# Designing a minibinder for a WYL domain-containing protein from Polyangium

Target sequence: MQPSKVVEVLEFLVPAADGEELLFRLEVLAHGTGKARRYRCRLYRLESFRFRVPSSKSGGRGRKWEEADYRSWVVDDGLGVDLLSYPSMAKARNAAVRTLKTQLGLP

Starting binder: VEVEVEVLSRFRPTLKVHQPEPRIDIEVDDDGNTVVTVEQAALKPTPGAGSTVYVFTFDPSGRLVDVEMRRRR

Co-folded model of the target and the binder:
Amino acid sequence: MQPSKVVEVLEFLVPAADGEELLFRLEVLAHGTGKARRYRCRLYRLESFRFRVPSSKSGGRGRKWEEADYRSWVVDDGLGVDLLSYPSMAKARNAAVRTLKTQLGLP
Amino acid sequence: VEVEVEVLSRFRPTLKVHQPEPRIDIEVDDDGNTVVTVEQAALKPTPGAGSTVYVFTFDPSGRLVDVEMRRRR
Repeated sequence: MQPSKVVEVLEFLVPAADGEELLFRLEVLAHGTGKARRYRCRLYRLESFRFRVPSSKSGGRGRKWEEADYRSWVVDDGLGVDLLSYPSMAKARNAAVRTLKTQLGLP
Repeated sequence: VEVEVEVLSRFRPTLKVHQPEPRIDIEVDDDGNTVVTVEQAALKPTPGAGSTVYVFTFDPSGRLVDVEMRRRR
């Protein structure tokens, strides 16, 4: 099986709850050679969590809280971006972008 | 240890994106670690689409010592 190569990366900001923004990453992947060369896309979204925990130093007076965010790229396979392959990079990219916009209800 | 968690990556309910409420569970294990489990469903749950389960482990001092991410189904 031939390897796939990431040939293009796009990032999108989408409005989220509470005035936040969600970041999506779209990768265009190529495989095959010559006239058999095909392109498909893979979609990631950035998951974000915020934690508040007591300070790690025990014995201090009063409780102090520390805040930390955790972020992780997660493959999104529910929106159907990754279903088809195409003979050109532009066709794959444009189809994936249209699918993403349609599924998210964006113009 | 006491841990508060907020999921920041949420779509507004009025968009066409279907995103159910995340499921959050917080337990203290036998070693005194606090284990926070967050299950987030796929944005549009289609056949074959899964959920993502995050397991965050905090030691008794409140330090994040492990993160595990799994796909379900």

All structures and binding effects here are computed, not measured, and may be mistaken.

## Round 1

Mutating the binder at Tyr54→His raises predicted affinity. The tyrosine, on the binder's fourth strand, packed against target Glu47, Phe49 and Val74. Histidine keeps the Phe49 contact and hydrogen-bonds to target Ser72, while binder Gln40 and Thr52 pick up contacts with Phe49 and Val74, respectively. A compact polar ring seems to suit this partly polar site. This design becomes the template, the best so far, on which new mutations are made and against which they are judged.

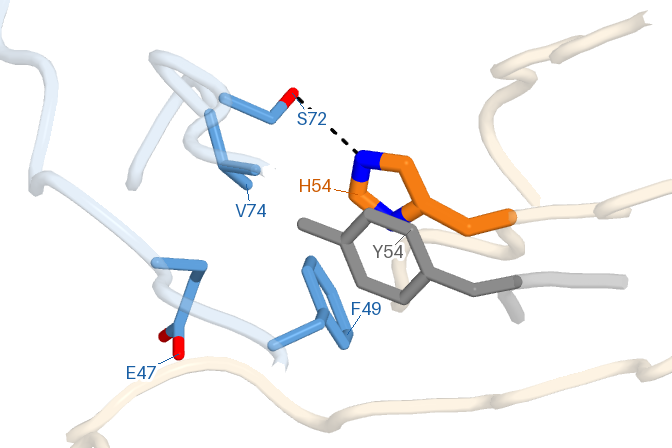
Tyr54→His, with the old side chain in gray, the new one in orange, and target Glu47, Phe49, Ser72 and Val74 in blue. Only one of the repeated predictions is pictured each time, with dashes for its possible hydrogen bonds; the text counts only contacts that most of the models share.

## Round 2

With Glu6→Gln/Leu43→Lys, the design is less likely to bind, by the model, and the template stays. Gln6 preserves the first strand's backbone pairing with target Arg50. Leu43, in a loop, lay against target Phe24, Arg45 and Asp76 and made a backbone hydrogen bond to Asp76, whereas lysine finds no lasting contact. A positive charge beside Arg45 may be unwelcome, though either mutation could contribute.

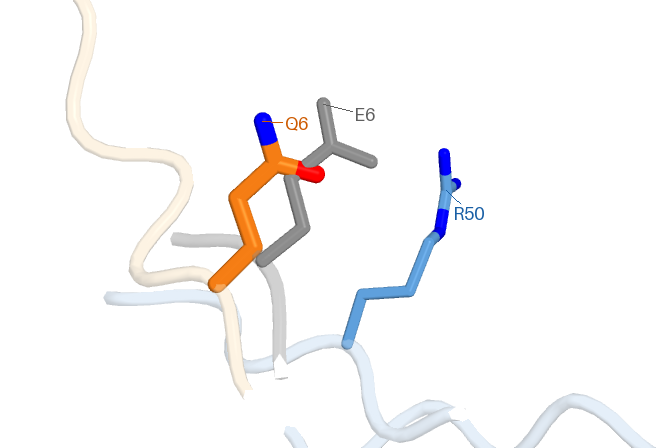
Glu6→Gln beside target Arg50.

## Round 3

Leu43→Tyr leaves predicted affinity about level and is not kept. Tyrosine retains the packing on target Phe24 and Arg45 and the backbone bond to Asp76. An aromatic ring can apparently stand in for leucine here.

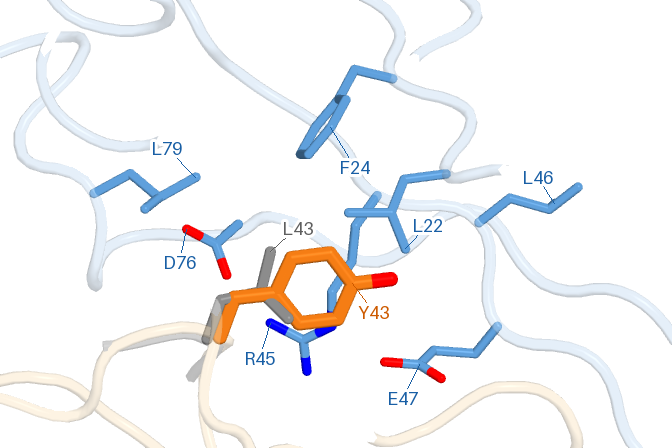
Leu43→Tyr among target residues including Phe24, Arg45 and Asp76.

## Round 4

Predicted affinity is much lower with Val38→Arg, which is discarded. Valine, on the third strand, packed against target Phe49. Arginine still reaches that ring and adds a salt bridge to target Glu47, but binder Val7 loses Phe49, and binder Ser9 loses its hydrogen bonds to Glu47 and Ser48. The long, charged side chain probably disturbs more than its salt bridge repays.

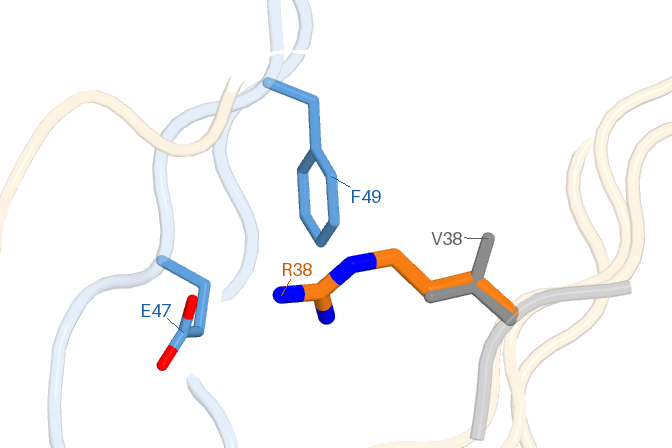
Val38→Arg with target Glu47 and Phe49.

## Round 5

Val3→Glu/Arg71→Val lowers predicted affinity, so both are dropped. Near the binder's N-terminus, Glu3 touches target Pro54 where valine packed on Val53. On the fifth strand, Val71 cannot replace arginine's salt bridge to target Asp77 or its hydrogen bond to the Val75 backbone. Either the lost nonpolar contact or the lost polar anchor could be responsible.

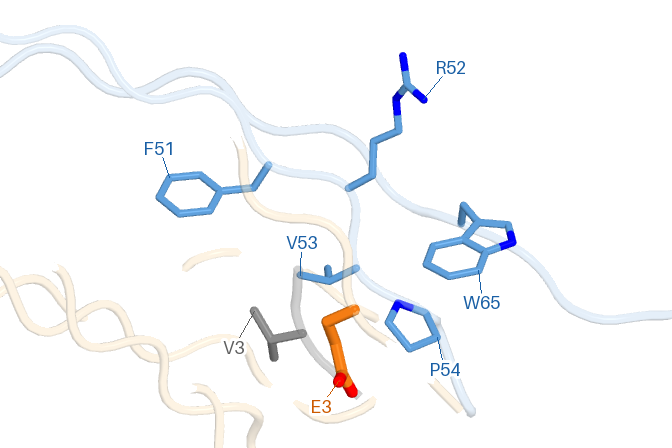
Val3→Glu near target Val53, Pro54 and Trp65.

## Round 6

After Val5→Leu the design is about as likely to bind, by the model, and the template is unchanged. This first-strand residue extends its packing from target Phe51 to Phe49 as well. However, binder Val3 loses target Val53 and binder Leu8 loses Phe49, so gains and losses may cancel.

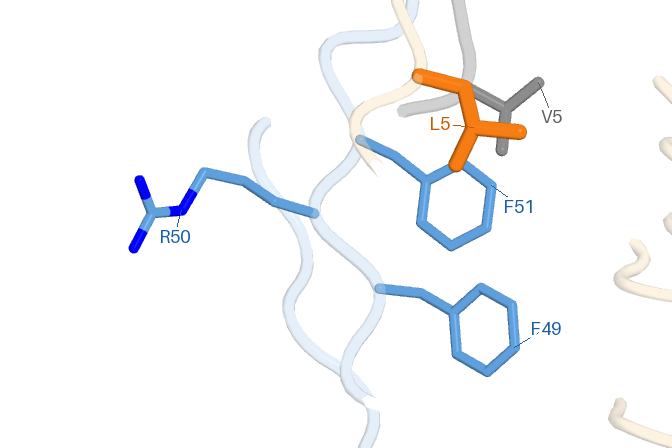
Val5→Leu against target Phe49, Arg50 and Phe51.

## Round 7

Lys44→Asn/Phe56→Tyr gives lower predicted affinity and is set aside. In the loop, the shorter Asn44 still touches target Leu79 but gives up lysine's hydrogen bonds to Gln103. On the fourth strand, Phe56 packed against target Phe49, Phe51 and Tyr70; tyrosine keeps only Phe51 and bonds to Ser72. Binder His54 meanwhile loses both Ser72 and Phe49, suggesting that the new hydroxyl competes with it, although the two mutations are not tested separately.

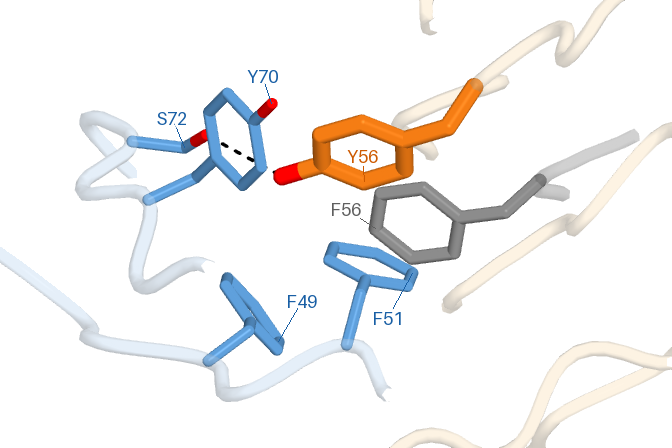
Phe56→Tyr with target Phe49, Phe51, Tyr70 and Ser72.

## Round 8

Ala42→Ser makes no clear difference to predicted affinity and is not adopted. This loop alanine only grazed the target, while serine hydrogen-bonds to target Asp76 and the Gly78 backbone. Such bonds may gain little because they replace bonds to water.

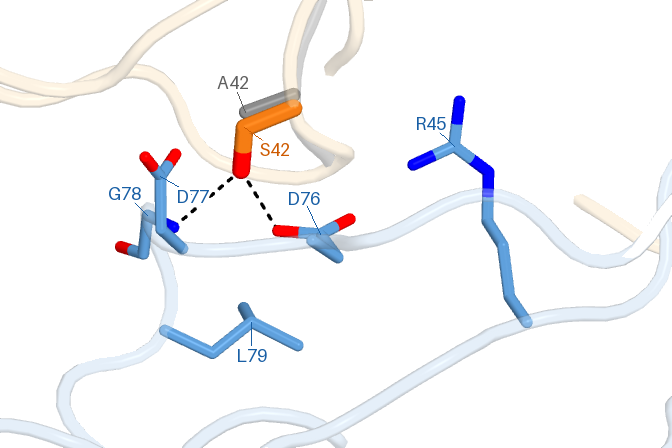
Ala42→Ser near target Arg45, Asp76, Asp77 and Gly78.

## Round 9

The Ala49→Asn/His54→Arg design is far less likely to bind, by the model, and the template holds. Binder loop position 49 only brushes target Asp77 and Gly78, before and after. Arg54 keeps histidine's contacts with target Phe49 and Ser72 and adds a salt bridge to Glu47, but binder Ser9 and Gln40 lose their hydrogen bonds to that glutamate. As in round 4, arginine may be displacing Glu47's existing partners, though Asn49 cannot be cleared of blame.

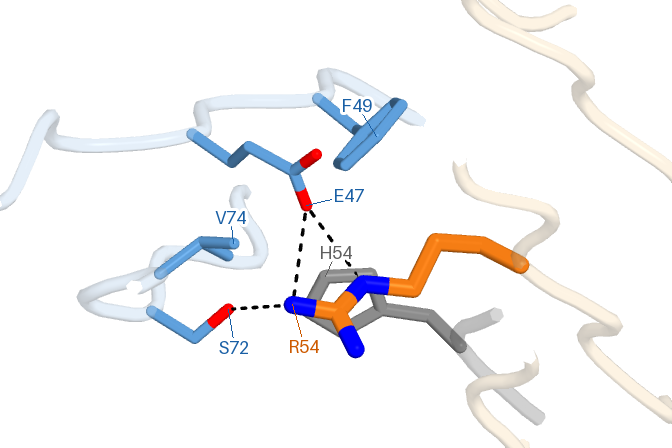
His54→Arg with target Glu47, Phe49, Ser72 and Val74.

## Round 10

Predicted affinity hardly moves with Leu15→Pro/Gly62→Tyr, and neither is retained. Both sit in binder loops. Proline gives up leucine's packing on target Ala16, while tyrosine packs on target Val53 and Pro54, which glycine scarcely reached. The effects may offset each other, or both may be small.

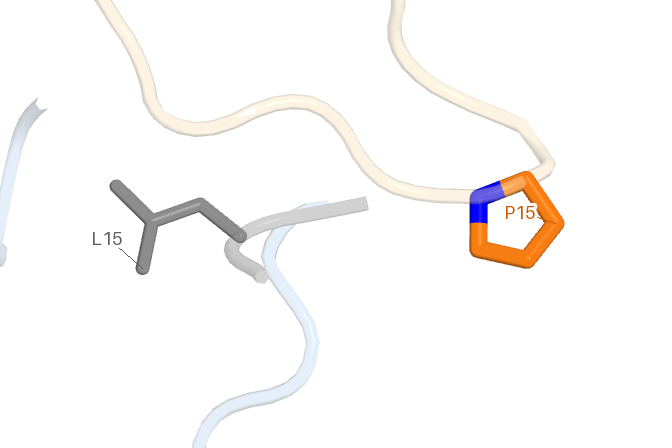
Leu15→Pro, with the old binder overlaid on the new pose and no target residue near enough to draw.

## Round 11

Ala42→Glu yields much the same predicted affinity and is left behind. Unlike alanine, glutamate packs on target Asp77 and Gly78 and bonds to the Asp77 backbone. It also brings negative charge close to Asp76 and Asp77, and binder Ala41, Leu43 and Gly50 lose backbone hydrogen bonds. Position 42 appears tolerant, with nothing gained from either polar replacement.

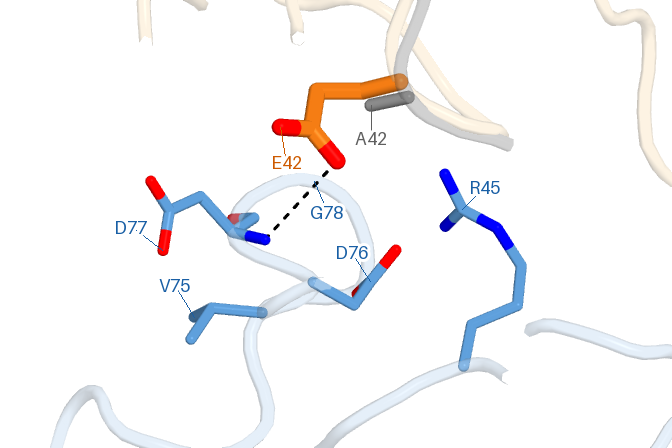
Ala42→Glu near target Arg45, Asp76, Asp77 and Gly78.

## Round 12

Leu43→Met makes binding less likely, by the model, so leucine stays. Methionine keeps all of leucine's contacts and also reaches target Leu79, so the local picture does not explain the decline. Farther away, binder Leu8, Ser9 and Arg12 lose contacts. Since tyrosine was tolerated and lysine was part of another decline, this site may prefer a branched or ring-shaped side chain to a long, flexible one.

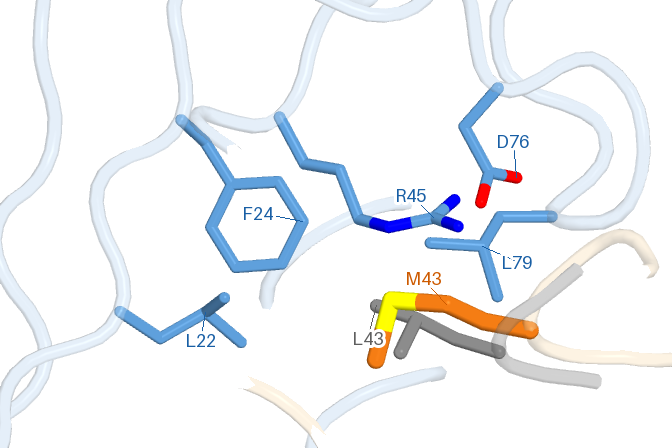
Leu43→Met with target Leu22, Phe24, Arg45, Asp76 and Leu79.

## Round 13

Predicted affinity falls with Thr14→Leu/His54→Ser, and the pair is rejected. The loop threonine had no stable contact, whereas leucine settles against target Val14, Leu22, Phe24 and Leu104. Ser54 still touches target Phe49 but lacks histidine's bond to Ser72. Losing the histidine may outweigh the new hydrophobic packing, though the rearranged loop could carry its own cost.

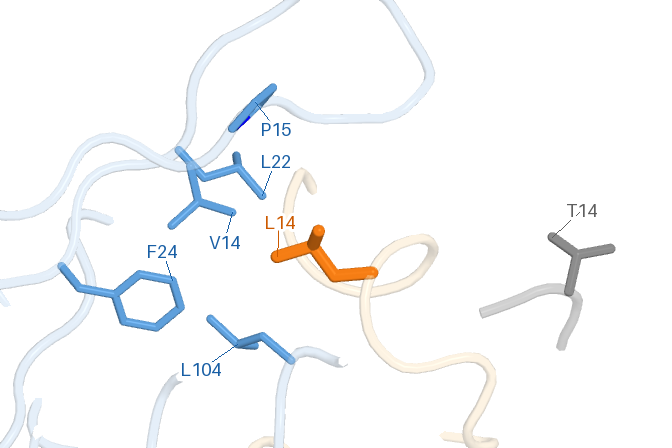
Thr14→Leu with target Val14, Pro15, Leu22, Phe24 and Leu104, the old binder overlaid on the new pose.

## Round 14

Ala41→Gly/Gly48→Asn is more likely to bind, by the model, and becomes the template, with His54 carried along. Neither loop position changes its contacts: residue 41 keeps a backbone hydrogen bond to target Arg45, and residue 48 still just skims Asp77. Elsewhere, binder Val17 gains packing on target Leu104 and binder Gln19 bonds to Glu47, while binder Arg12 leaves target Ala17. Glycine and asparagine both accommodate unusual backbone angles, so loop shape may be involved, but neither mutation can be credited alone.

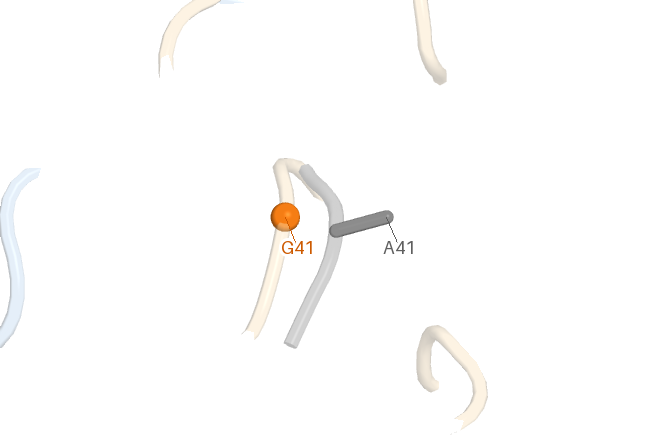
Ala41→Gly, with no target residue close enough to be drawn.

## Round 15

Phe11→Leu/Gln19→His leaves predicted affinity essentially where it was, and the template stands. Both loop residues keep their roles: Leu11 packs on target Leu22 as phenylalanine did, and His19 preserves the hydrogen bond to Glu47 while also packing against it. These look like interchangeable ways of supplying the same chemistry.

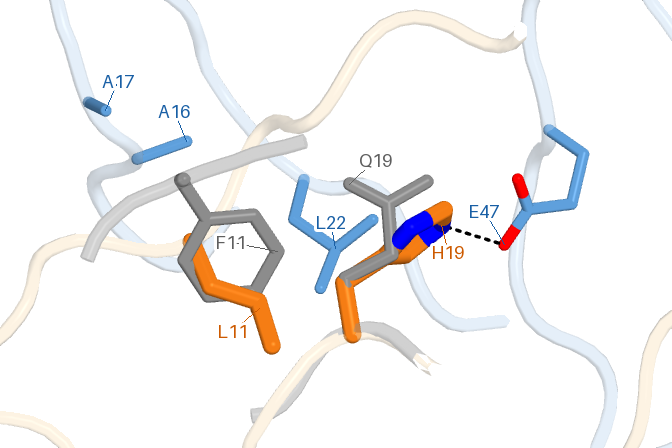
Phe11→Leu/Gln19→His with target Ala16, Ala17, Leu22 and Glu47.

## Round 16

For Glu6→Gln/Pro13→Leu, predicted affinity is lower, and the mutations are not kept. The binder shifts on the target. Leu13 packs on target Phe51, whereas the loop proline only brushed Ala17. Binder residues 4 and 6 lose their backbone pairing with target Arg52 and Arg50, which pair with binder Arg12 and Thr14 instead. Gln6 kept its pairing in round 2, so removing the proline, which restricts the backbone and cannot donate a hydrogen bond, plausibly permits this alternative alignment.

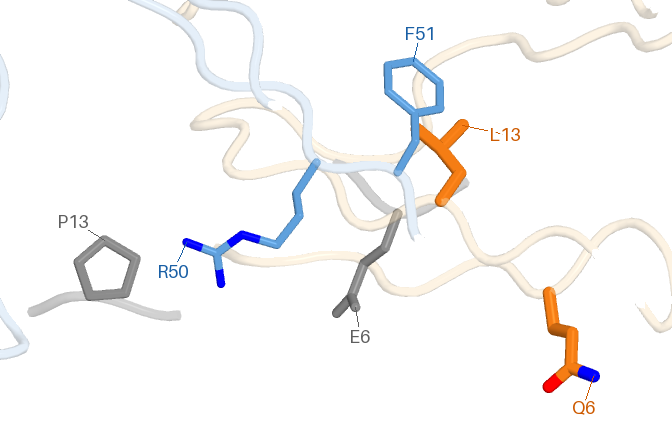
Glu6→Gln/Pro13→Leu with target Arg50 and Phe51, the old binder overlaid on the new pose.

## Round 17

Val5→Trp/Val38→Glu sharply lowers predicted affinity and is discarded. Trp5 adds target Phe49 to valine's Phe51 contact, and Glu38 still touches Phe49. Yet binder Val7 loses that ring, and binder Leu8 loses its backbone pairing with target Ser48. Tryptophan may crowd the paired strands, and glutamate puts charge against an aromatic surface. Their shares are unknown, but round 4 also points against a charge at position 38.

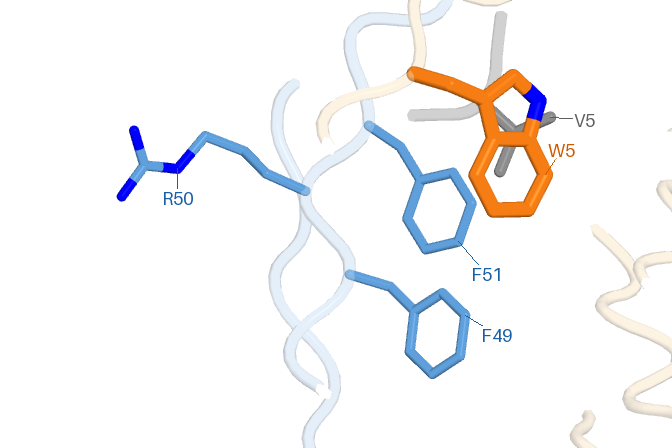
Val5→Trp against target Phe49, Arg50 and Phe51.

## The final design

The best design is the round 14 template, carrying Ala41→Gly/Gly48→Asn/Tyr54→His. Its predicted affinity is much higher than that of the starting binder, and its interface is modelled with confidence.

Final binder: VEVEVEVLSRFRPTLKVHQPEPRIDIEVDDDGNTVVTVEQGALKPTPNAGSTVHVFTFDPSGRLVDVEMRRRR

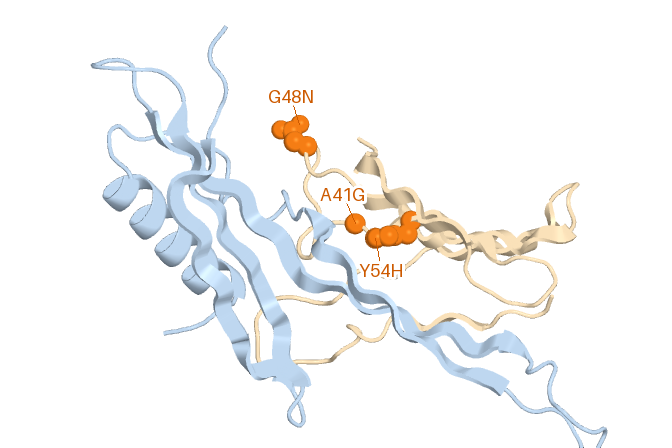
The final complex, with the target in pale blue, the binder in pale orange, and side chains that differ from the start as orange spheres.

## What this target wants

The predictions favor a binder that extends the target's sheet, pairing the backbones of binder residues 4, 6 and 8 with target Arg52, Arg50 and Ser48. Alongside, they favor nonpolar cover for target Phe49, Phe51, Val53 and Tyr70, supplied by binder valines 3, 5, 7 and 38, Phe56 and Phe58. Position 5 accepts leucine, while position 38 seems best kept small and uncharged.

At binder position 54, histidine is the best residue tried, touching target Phe49 and bonding to Ser72. Target Glu47 appears well served by neutral hydrogen-bond partners at binder positions 9, 19 and 40. Binder position 43 suits leucine or tyrosine against target Phe24 and Arg45. The favored designs also retain binder Lys44 for target Gln103, Arg71 for Asp77, and Pro13, and the best adds Gly41 and Asn48 together.

The predictions argue against arginines reaching for Glu47 and against methionine at position 43. On evidence from paired mutations only, they also discourage lysine at 43, glutamate at 3 or 38, glutamine at 6, tryptophan at 5, serine at 54 and tyrosine at 56. An added contact is a poor guide by itself, especially when it comes at the expense of the strand pairing or a neighbor's hydrogen bonds.